Interviewer: The target is the TrkA C-terminal domain-containing protein from Cyanobacteriota, and its sequence is: MLENHKLVDPSLVSVLILPNSSYCGISLNDIKIPEKCTLMGLLREGQIIPVKDNPTIYPEDYILAIAIHPMMVPALKVTLKKTRPCYYSLNDCLLEA
The starting nanobody, the first working design, is: QVQLQESGGGLEQPGGSLRLSCATSGVSFILVIIGWYRQAPGKQRELVATFVNEEKKYYADFVEGRFTISRDNAKNTVYLQMNGLRPEDTAVYYCHAQELDTSTLRPSNYWGQGTQVTVSS

A model of the two together, with the target as the first chain:
Amino acid sequence: MLENHKLVDPSLVSVLILPNSSYCGISLNDIKIPEKCTLMGLLREGQIIPVKDNPTIYPEDYILAIAIHPMMVPALKVTLKKTRPCYYSLNDCLLEA
Amino acid sequence: QVQLQESGGGLEQPGGSLRLSCATSGVSFILVIIGWYRQAPGKQRELVATFVNEEKKYYADFVEGRFTISRDNAKNTVYLQMNGLRPEDTAVYYCHAQELDTSTLRPSNYWGQGTQVTVSS
């Protein structure tokens, strides 16, 4: 199915950053993403901030990235939606779910 | 309106060279995936080379260092320099762009009409 032959292999992905994101407060170029994926930049208040500017990630940003192969799109999205691990520790959870 | 127009295809001998051009209009080169695909008769369309952001390029493994993608932003043109041509490079070469619509967050795909490259002795 992901081998549909007429579609572009590189796929553009956008992910909204929520306050509980593992990436809040991190510089864009410091995040790690799956092999064969690359970062393009951030979308912030309707403006594109390219990856070369190395912006700090904040809530309400969209991280913009590319999966070279369409089959990597789900893994890329899961990676970019990673949240801080606090759901099962009473002493470590500072967030409402 | 995005428009892509290829040129530079033709007939060449093995070991020869061609330079393909893709003239673009309506494309923002900041947030676009833009590059080249090819399709030989009876085969699936396949990526050849593409820009995946302003600086980063991706080449298919079969390129083996023979092709170079480049662009001239002042001319809104993307190029594919093809060296060391082989008969298996015979195909229609397509310019392709994928651009994010920042209002809908959906990518849109655009294709040129294609340019024929034929490599035969």
């Amino acid at each position: 199915m992901l081998e549909n032959h007429k579609l572009v292999d590189p796929s553009l992905v956008s992910v909204l950053i929520l306050p509980n994101s593992s990436y809040c407060g991190i510089s864009l170029n410091d995040i790690k993403i799956p092999e064969k994926c690359t970062l393009m930049g951030l979308l912030r208040e309707g403006q594109i901030i390219p990856v070369k500017d190395n912006p700090t990630i904040y809530p309400e940003d969209y991280i913009l990235a590319i999966a070279i192969h369409p089959m990597m799109v789900p893994a890329l999205k899961v990676t970019l939606k990673k949240t801080r691990p606090c759901y099962y520790s009473l002493n470590d959870c500072l967030l409402e779910a | 309106q995005v428009q892509l127009q290829e040129s530079g295809g033709g007939l060449e001998q093995p070991g020869g060279s061609l330079r393909l051009s893709c003239a673009t209009s309506g494309v923002s080169f900041i947030l676009v995936i833009i590059g080249w695909y090819r399709q030989a008769p009876g085969k699936q369309r396949e990526l050849v080379a593409t820009f995946v952001n302003e600086e980063k390029k991706y080449y298919a493994d079969f390129v083996e260092g023979r092709f170079t993608i480049s662009r001239d932003n002042a001319k809104n043109t993307v190029y594919l320099q093809m060296n060391g041509l082989r008969p298996e490079d015979t195909a229609v070469y397509y310019c392709h762009a994928q651009e994010l619509d920042t209002s809908t967050l959906r990518p849109s795909n655009y294709w040129g009409q294609g340019t024929q490259v034929t490599v035969s002795s």
Every structure and outcome we discuss is computed by a structural model, not measured, so each is likely at best and still unverified. The first trial makes two edits: L31D in CDR1 and Y58K in CDR2. How does it fare?

Designer: It ranks worse than the working design, which stays as it is. Before the edits, the binder's Leu31 lies against Met40, Ile48 and Leu64 of the target, and its Tyr58 against the target's Ile68. Afterwards the model settles on no reliable placement, so there are no new contacts to read. A likely reason is that both edits put a charge where the target offers greasy side chains. The trial can't say which edit matters more.

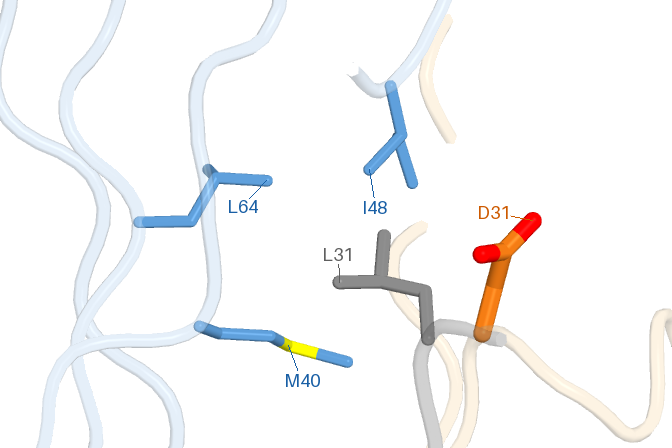
L31D in the binder, with the old side chain in gray, the new one in orange and the target's Met40, Ile48 and Leu64 in blue. Dashes in these pictures mark polar contacts in a single prediction; only those that persist from model to model count as bonds in the text.

Interviewer: The next trial combines I33V in CDR1 with Y58G in CDR2. What does the prediction say?

Designer: The pair comes out behind, and neither edit is kept. Val33 still touches the same target residues as Ile33 did: Pro10, Leu12 and Ile66. Gly58, however, has no lasting contact, whereas Tyr58 rests on the target's Ile68. The visible loss is therefore at 58, perhaps because glycine has no side chain to cover Ile68, though the smaller residue at 33 may also contribute.

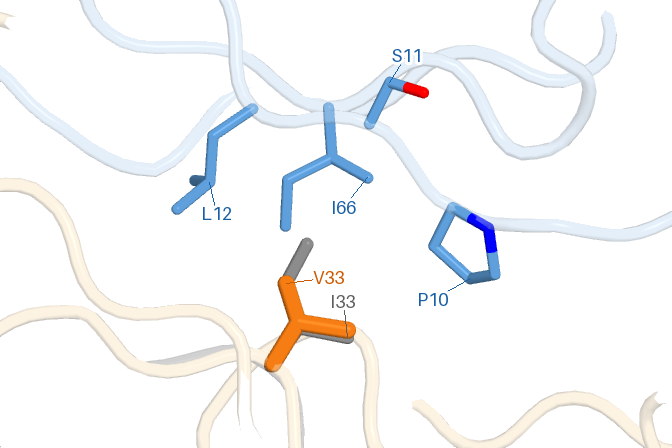
I33V in the binder, beside the target's Pro10, Ser11, Leu12 and Ile66.

Interviewer: Now V52L in CDR2 comes together with L105I in CDR3. Where does that land?

Designer: It ranks better, so both edits carry forward into the working design. Val52 touches the target's Thr38 and Ile68; Leu52 keeps Ile68, gives up Thr38, and reaches Pro10 and Ile66. At the other site, Leu105 sits on Tyr62, and Ile105 adds Leu43. The longer side chain at 52 probably finds more nonpolar surface, but the two edits arrive together, so neither can claim the gain alone.

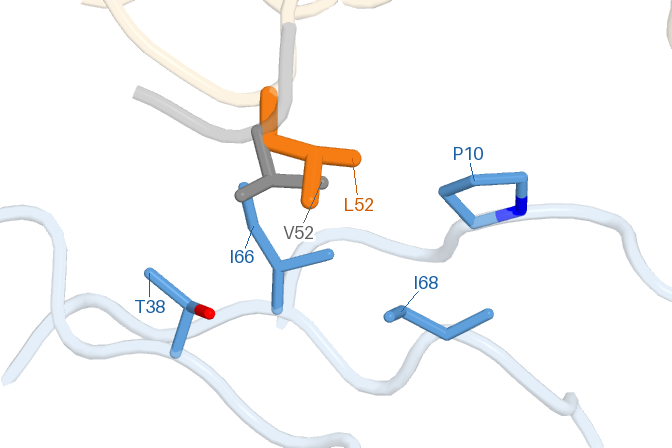
V52L in the binder, beside the target's Pro10, Thr38, Ile66 and Ile68.

Interviewer: On that new working design, the next trial makes T50F in CDR2 and Q98L in CDR3. What happens?

Designer: This one is predicted to bind worse, and the working design is unchanged. Thr50 only grazes the target's Pro10, and Phe50 finds no stable partner at all. The side chain of Gln98 hydrogen-bonds to the backbone of Pro10 and Leu12 and also lies on Leu12; Leu98 keeps only faint contact with both. Leucine can't make those hydrogen bonds, which may explain part of the drop. The binder's Leu31 and Pro107 lose packing as well.

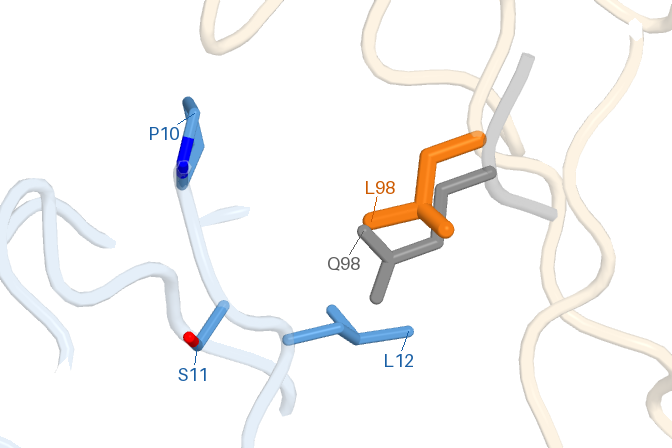
Q98L in the binder, beside the target's Pro10, Ser11 and Leu12.

Interviewer: Next, I33V returns, this time with P107T in CDR3. Does the ranking move?

Designer: Hardly; the pair ranks about level with the working design, and neither edit is adopted. Val33 keeps the target's Ile66 but loses Leu12, which Ile33 also touches. Thr107 stays on Leu12, just as Pro107 does. Leu31 lets go of Met40 and Leu64. The contacts shrink a little without a matching change in rank, so they don't account for the result.

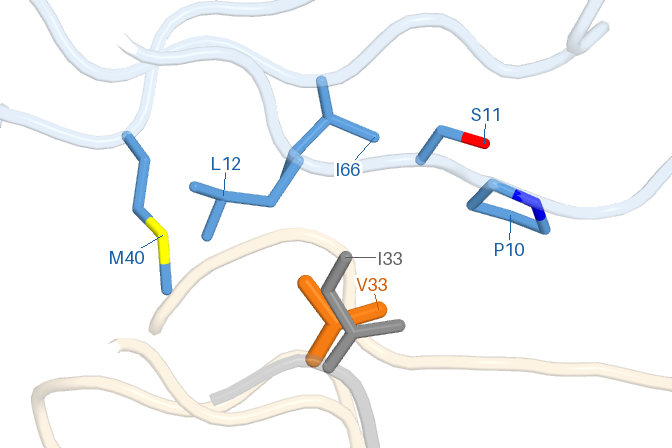
I33V in the binder, beside the target's Pro10, Ser11, Leu12, Met40 and Ile66.

Interviewer: The following trial has L52A in CDR2 and Q98R in CDR3. How does it compare?

Designer: It ranks far worse, so Leu52 and Gln98 remain. Leu52 sits firmly on the target's Pro10, Ile66 and Ile68, while Ala52 makes only light contact with Thr38, Met40, Ile66 and Ile68. Arg98 still hydrogen-bonds to the backbone of Pro10, but the bond to Leu12 and the packing there are gone. Alanine is probably too small to cover this nonpolar patch, though Q98R may share the blame.

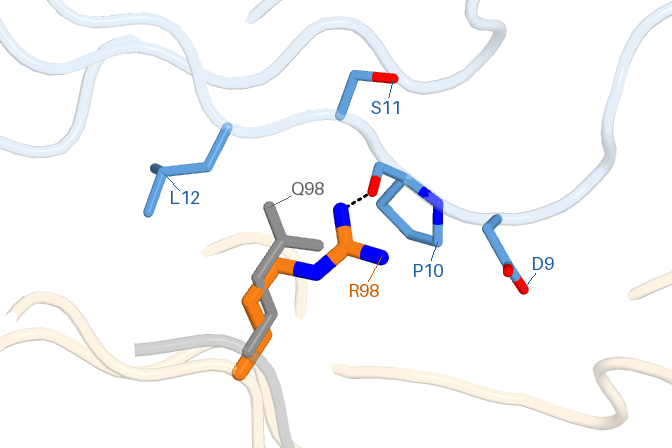
Q98R in the binder, beside the target's Asp9, Pro10, Ser11 and Leu12.

Interviewer: Then come I30S in CDR1 and T102F in CDR3. What is the outcome?

Designer: No real change: the trial ranks about even, and the working design stands. Ile30 has only a slight touch on the target's Ile48, and Ser30 has nothing steady. Phe102 keeps the Leu43 and Ile48 contacts of Thr102 and adds Gly46. Elsewhere, the backbone of Ile105 gains a hydrogen bond to the target's Ser14, while Leu31 loses Leu64. These gains and losses may roughly cancel.

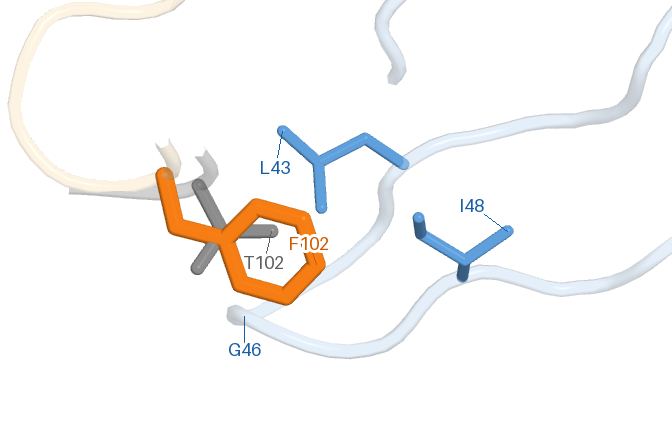
T102F in the binder, beside the target's Leu43, Gly46 and Ile48.

Interviewer: Two CDR3 edits follow, L100E and T102P. How do they do?

Designer: Together they are computed to be unfavorable, and both are dropped. Glu100 holds on to Leu12 and Leu64 of the target, as Leu100 does, and even gains a hydrogen bond to Ser14. Pro102 keeps Leu43 but trades Ile48 for Gly46, and Leu31 again loses Leu64. One plausible cost is placing a negative charge between two leucines, which the added hydrogen bond may not repay.

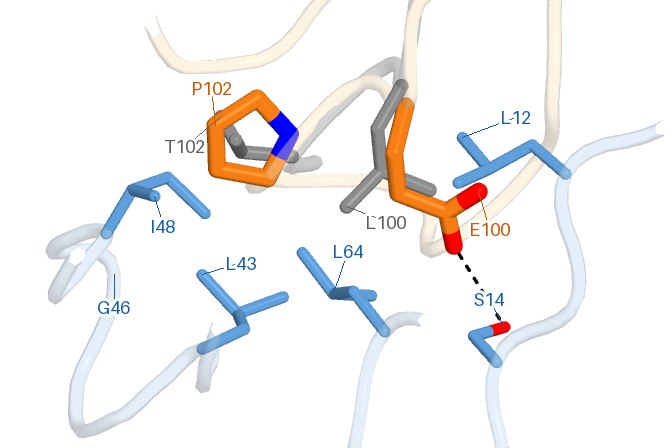
L100E and T102P in the binder, beside the target's Leu12, Ser14, Leu43, Gly46, Ile48 and Leu64.

Interviewer: The next trial joins Y58F in CDR2 to Q98Y in CDR3. Better, worse or the same?

Designer: About the same, so neither is carried forward. The binder shifts on the target. Tyr58 touches Val8 and Ile68; Phe58 touches Lys36 and Ile68. Tyr98 keeps the hydrogen bonds to the backbone of Pro10 and Leu12, but now lies on Pro10, Ser11 and Ile66 instead of Leu12. The binder's Tyr37 gives up its hydrogen bond to the target's Asp9 and picks up Val8. With so much rearranged, the level result can't be pinned to either edit.

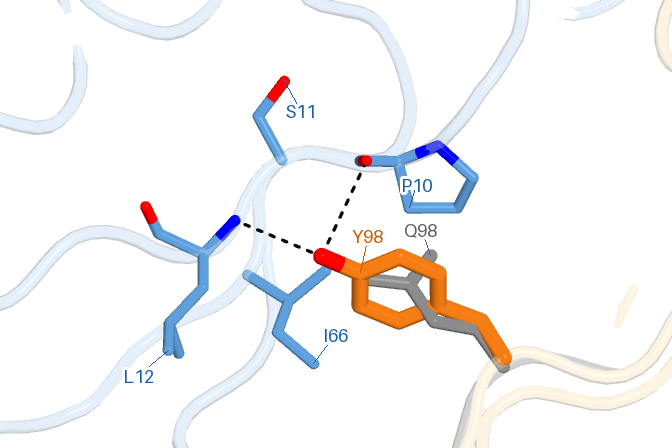
Q98Y in the binder, with the old binder laid onto the new pose, beside the target's Pro10, Ser11, Leu12 and Ile66.

Interviewer: Now two neighbors in CDR1 change, V32L and I33F. What does the model make of them?

Designer: It ranks them worse, and Val32 and Ile33 stay. Leu32 does gain packing on the target's Leu12 and Met40, where Val32 only brushes Met40. Phe33 sits on Pro10 and Ile66, where Ile33 has Leu12 and Ile66. Against that, Leu31 loses Met40 and Leu64, and Gln98 loses its hydrogen bond to the backbone of Pro10. Two larger side chains in a row may crowd the loop, but that is only an inference.

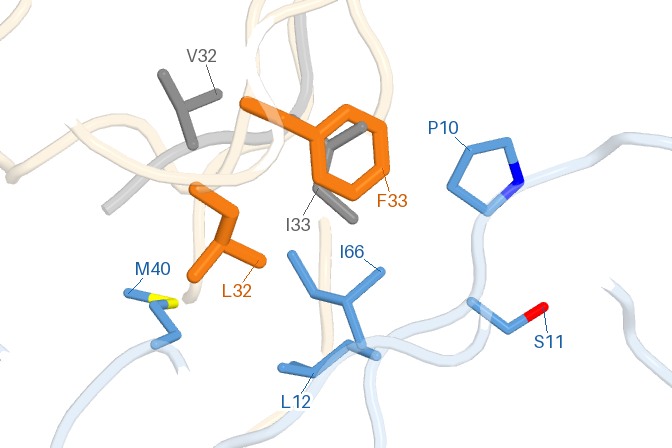
I33F and V32L in the binder, beside the target's Pro10, Ser11, Leu12, Met40 and Ile66.

Interviewer: I33F appears again, now with N53G in CDR2. Is the result any different?

Designer: Very different: the trial ranks far better, and both edits join V52L and L105I in the working design. Phe33 covers the target's Pro10, Ser11 and Ile66. Asn53 has only light contact with Thr38 and Leu39, and Gly53 has equally light contact with Met40 and Ile66. The unedited Val32 now settles onto Leu12, Met40 and Ile66, while Leu31 gives up its packing. The broad aromatic ring probably suits this nonpolar surface, but the share owed to N53G is unknown.

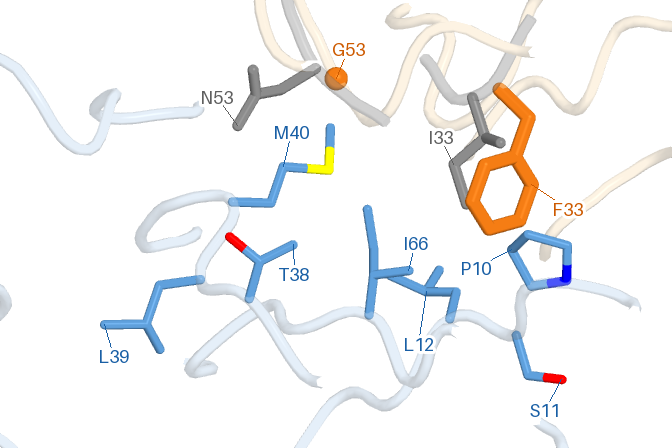
I33F and N53G in the binder, beside the target's Pro10, Ser11, Leu12, Thr38, Leu39, Met40 and Ile66.

Interviewer: From there, a trial makes L52T in CDR2 and T102F in CDR3. Where does it rank?

Designer: Far worse, and the working design holds. Leu52 rests on the target's Pro10 and Ile66; Thr52 has only a hydrogen bond from its backbone to Thr38. Thr102 packs on Leu43 and hydrogen-bonds to the backbone of Gly46, whereas Phe102 lies on Met40 and Ile48. The whole binder takes up a different pose. Swapping leucine for a smaller, more polar residue may loosen its hold on the nonpolar patch.

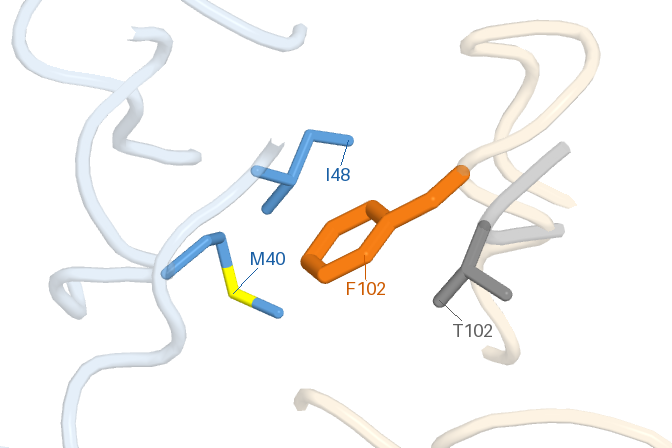
T102F in the binder, with the old binder laid onto the new pose, beside the target's Met40 and Ile48.

Interviewer: Next are F33Y in CDR1 and L52V in CDR2, the latter restoring the starting residue. How do they fare?

Designer: The pair is predicted to bind far worse, so Phe33 and Leu52 stay. In the working design, Phe33 covers the target's Pro10, Ser11 and Ile66, and Leu52 covers Pro10 and Ile66. With both edited, the model finds no placement it trusts, and the new contacts can't be read. Tyrosine adds a polar group at a mostly nonpolar site, and valine is shorter than leucine; either could hurt.

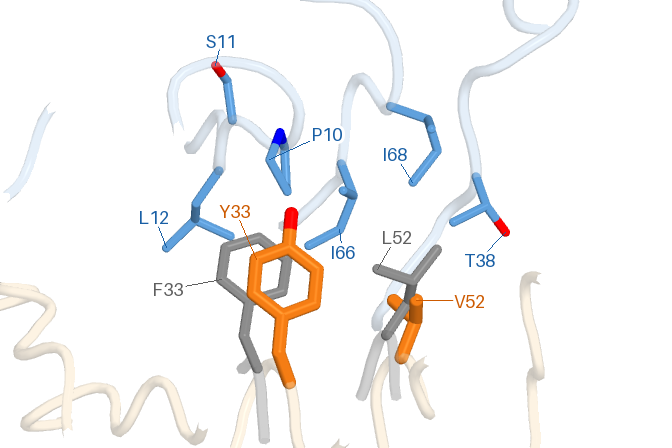
F33Y and L52V in the binder, beside the target's Pro10, Ser11, Leu12, Thr38, Ile66 and Ile68.

Interviewer: Another trial takes F33L in CDR1 with L100S in CDR3. What comes of it?

Designer: It falls far behind, and neither edit is kept. Leu33 actually touches more of the target, adding Leu12 to Pro10, Ser11 and Ile66. Ser100 keeps Leu12 and gains a hydrogen bond to Ser14, but loses Leu64. The larger change is next door, where Val32 drops Leu12, Met40 and Ile66. Losing the aromatic ring at 33 may unsettle that neighbor, though L100S could be involved too.

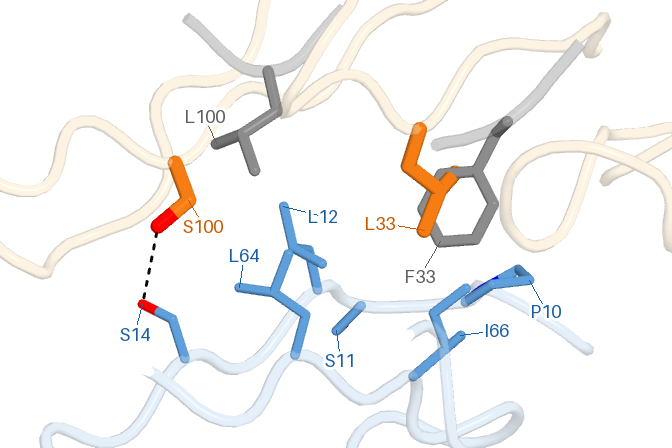
F33L and L100S in the binder, beside the target's Pro10, Ser11, Leu12, Ser14, Leu64 and Ile66.

Interviewer: Then V32I in CDR1 meets T102I in CDR3. What is the verdict?

Designer: Much worse in the ranking, so the working design is untouched. Ile32 keeps the target's Leu12 and Met40 but loses Ile66. Ile102 stays on Leu43 and adds Ile48, yet loses the hydrogen bond to the backbone of Gly46, which its hydrocarbon side chain can't make. That loss is a reasonable suspect, but it seems small beside so large a drop.

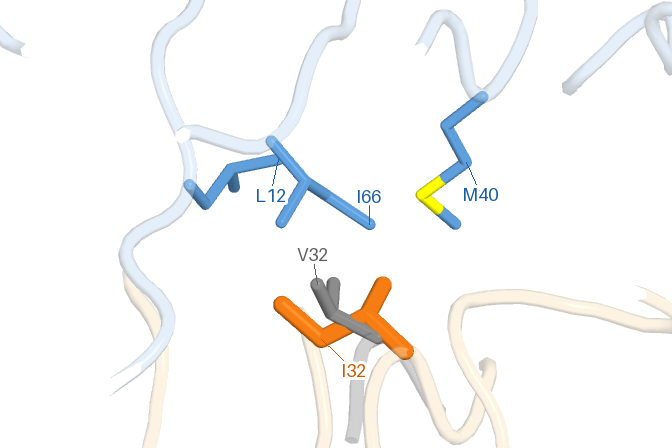
V32I in the binder, beside the target's Leu12, Met40 and Ile66.

Interviewer: A gentler-looking pair is next: K56R in CDR2 and T102S in CDR3. Does it make a difference?

Designer: Yes, it ranks worse, and both edits are set aside. Arg56 keeps the hydrogen bond and the packing that Lys56 has with the target's Thr38. Ser102 keeps Leu43 and the hydrogen bond to the backbone of Gly46, and even packs on Gly46. Nothing visible is lost, so the contacts don't explain the result.

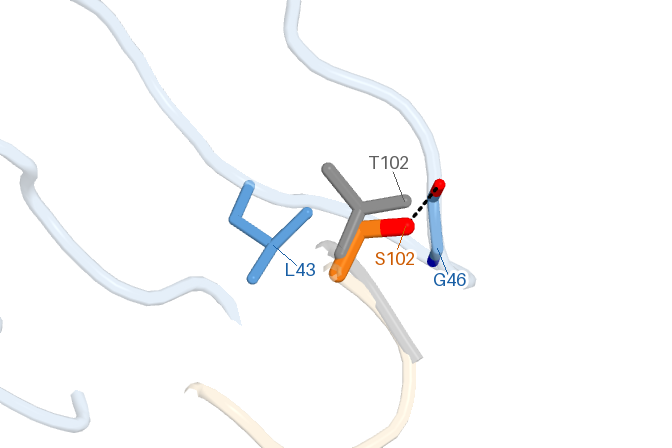
T102S in the binder, beside the target's Leu43 and Gly46.

Interviewer: V32I comes back, paired with L52F in CDR2. How does that rank?

Designer: Far worse, with the working design unchanged. Ile32 loses the target's Leu12. Phe52 leaves Pro10 and spreads over Lys36, Cys37, Thr38, Ile66 and Ile68, and the binder shifts. In the process, Tyr37 loses its hydrogen bond to Asp9 and Leu47 its packing on Pro10. The bulkier ring at 52 perhaps doesn't fit without moving the binder, so more contacts at one residue don't mean a better design.

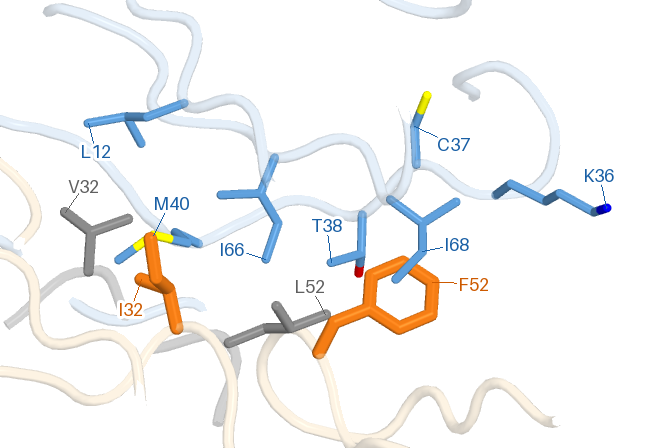
L52F and V32I in the binder, beside the target's Leu12, Lys36, Cys37, Thr38, Met40, Ile66 and Ile68.

Interviewer: And V32I with L52P, also in CDR2?

Designer: That too ranks far worse, and neither edit is taken up. Ile32 loses the target's Ile66. Pro52 trades Pro10 for Ile68 while keeping Ile66. The pose shifts again: Leu100 loses Leu64, and Thr102 loses its hydrogen bond to the backbone of Gly46. Proline's rigid ring may disturb the loop, but V32I is present as well.

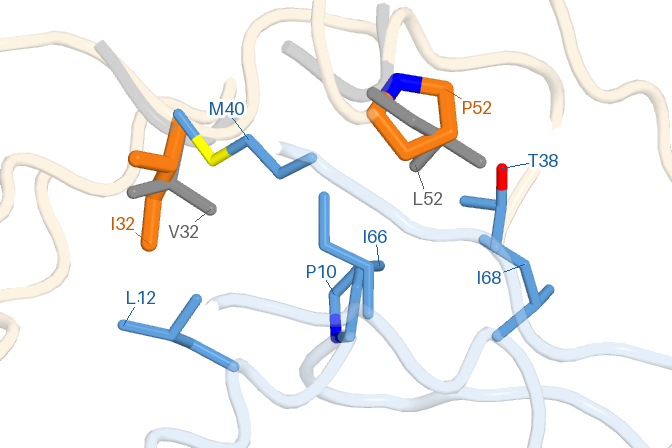
V32I and L52P in the binder, beside the target's Pro10, Leu12, Thr38, Met40, Ile66 and Ile68.

Interviewer: Which design ends up best, then?

Designer: The one carrying I33F, V52L, N53G and L105I, which is computed to be far more favorable than the start. Its sequence is: QVQLQESGGGLEQPGGSLRLSCATSGVSFILVFIGWYRQAPGKQRELVATFLGEEKKYYADFVEGRFTISRDNAKNTVYLQMNGLRPEDTAVYYCHAQELDTSTIRPSNYWGQGTQVTVSS

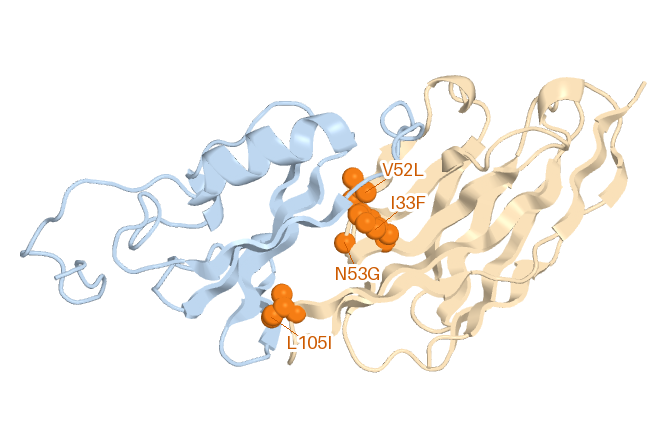
The whole final complex, with the target in pale blue, the binder in pale orange and the side chains that differ from the start as orange spheres.

Interviewer: So what does this target want from a binder?

Designer: The predictions favor nonpolar side chains of the right size over the target's Pro10, Leu12, Met40 and Ile66. At binder position 33, phenylalanine is in the best design, though it ranks well only alongside N53G and not with V32L; valine, leucine and tyrosine never come out ahead. At 52, leucine looks best: alanine, threonine, valine, phenylalanine and proline all rank far worse, each with another edit present. At 32, valine is the safe choice, since leucine and isoleucine always appear in trials that fall behind.

In CDR3, a nonpolar residue suits 100, over Leu12 and Leu64, and isoleucine at 105 sits well on Leu43 and Tyr62. Threonine at 102 pairs packing on Leu43 with a hydrogen bond to the backbone of Gly46, and no replacement improves on it. Glutamine at 98 is also worth keeping: leucine and arginine appear in losing pairs, while tyrosine only draws level.

Around this core, polar contacts help hold the modelled pose: Lys56 with Thr38, Tyr37 with Asp9 and Gln44 with Asn4. An aromatic residue at 58 covers Ile68, where lysine and glycine both appear in losing pairs.

What to avoid, then, is charge or lost bulk against the nonpolar patch, and extra bulk that shifts the binder. Because every trial changes two residues, these are leanings rather than rules for any single position.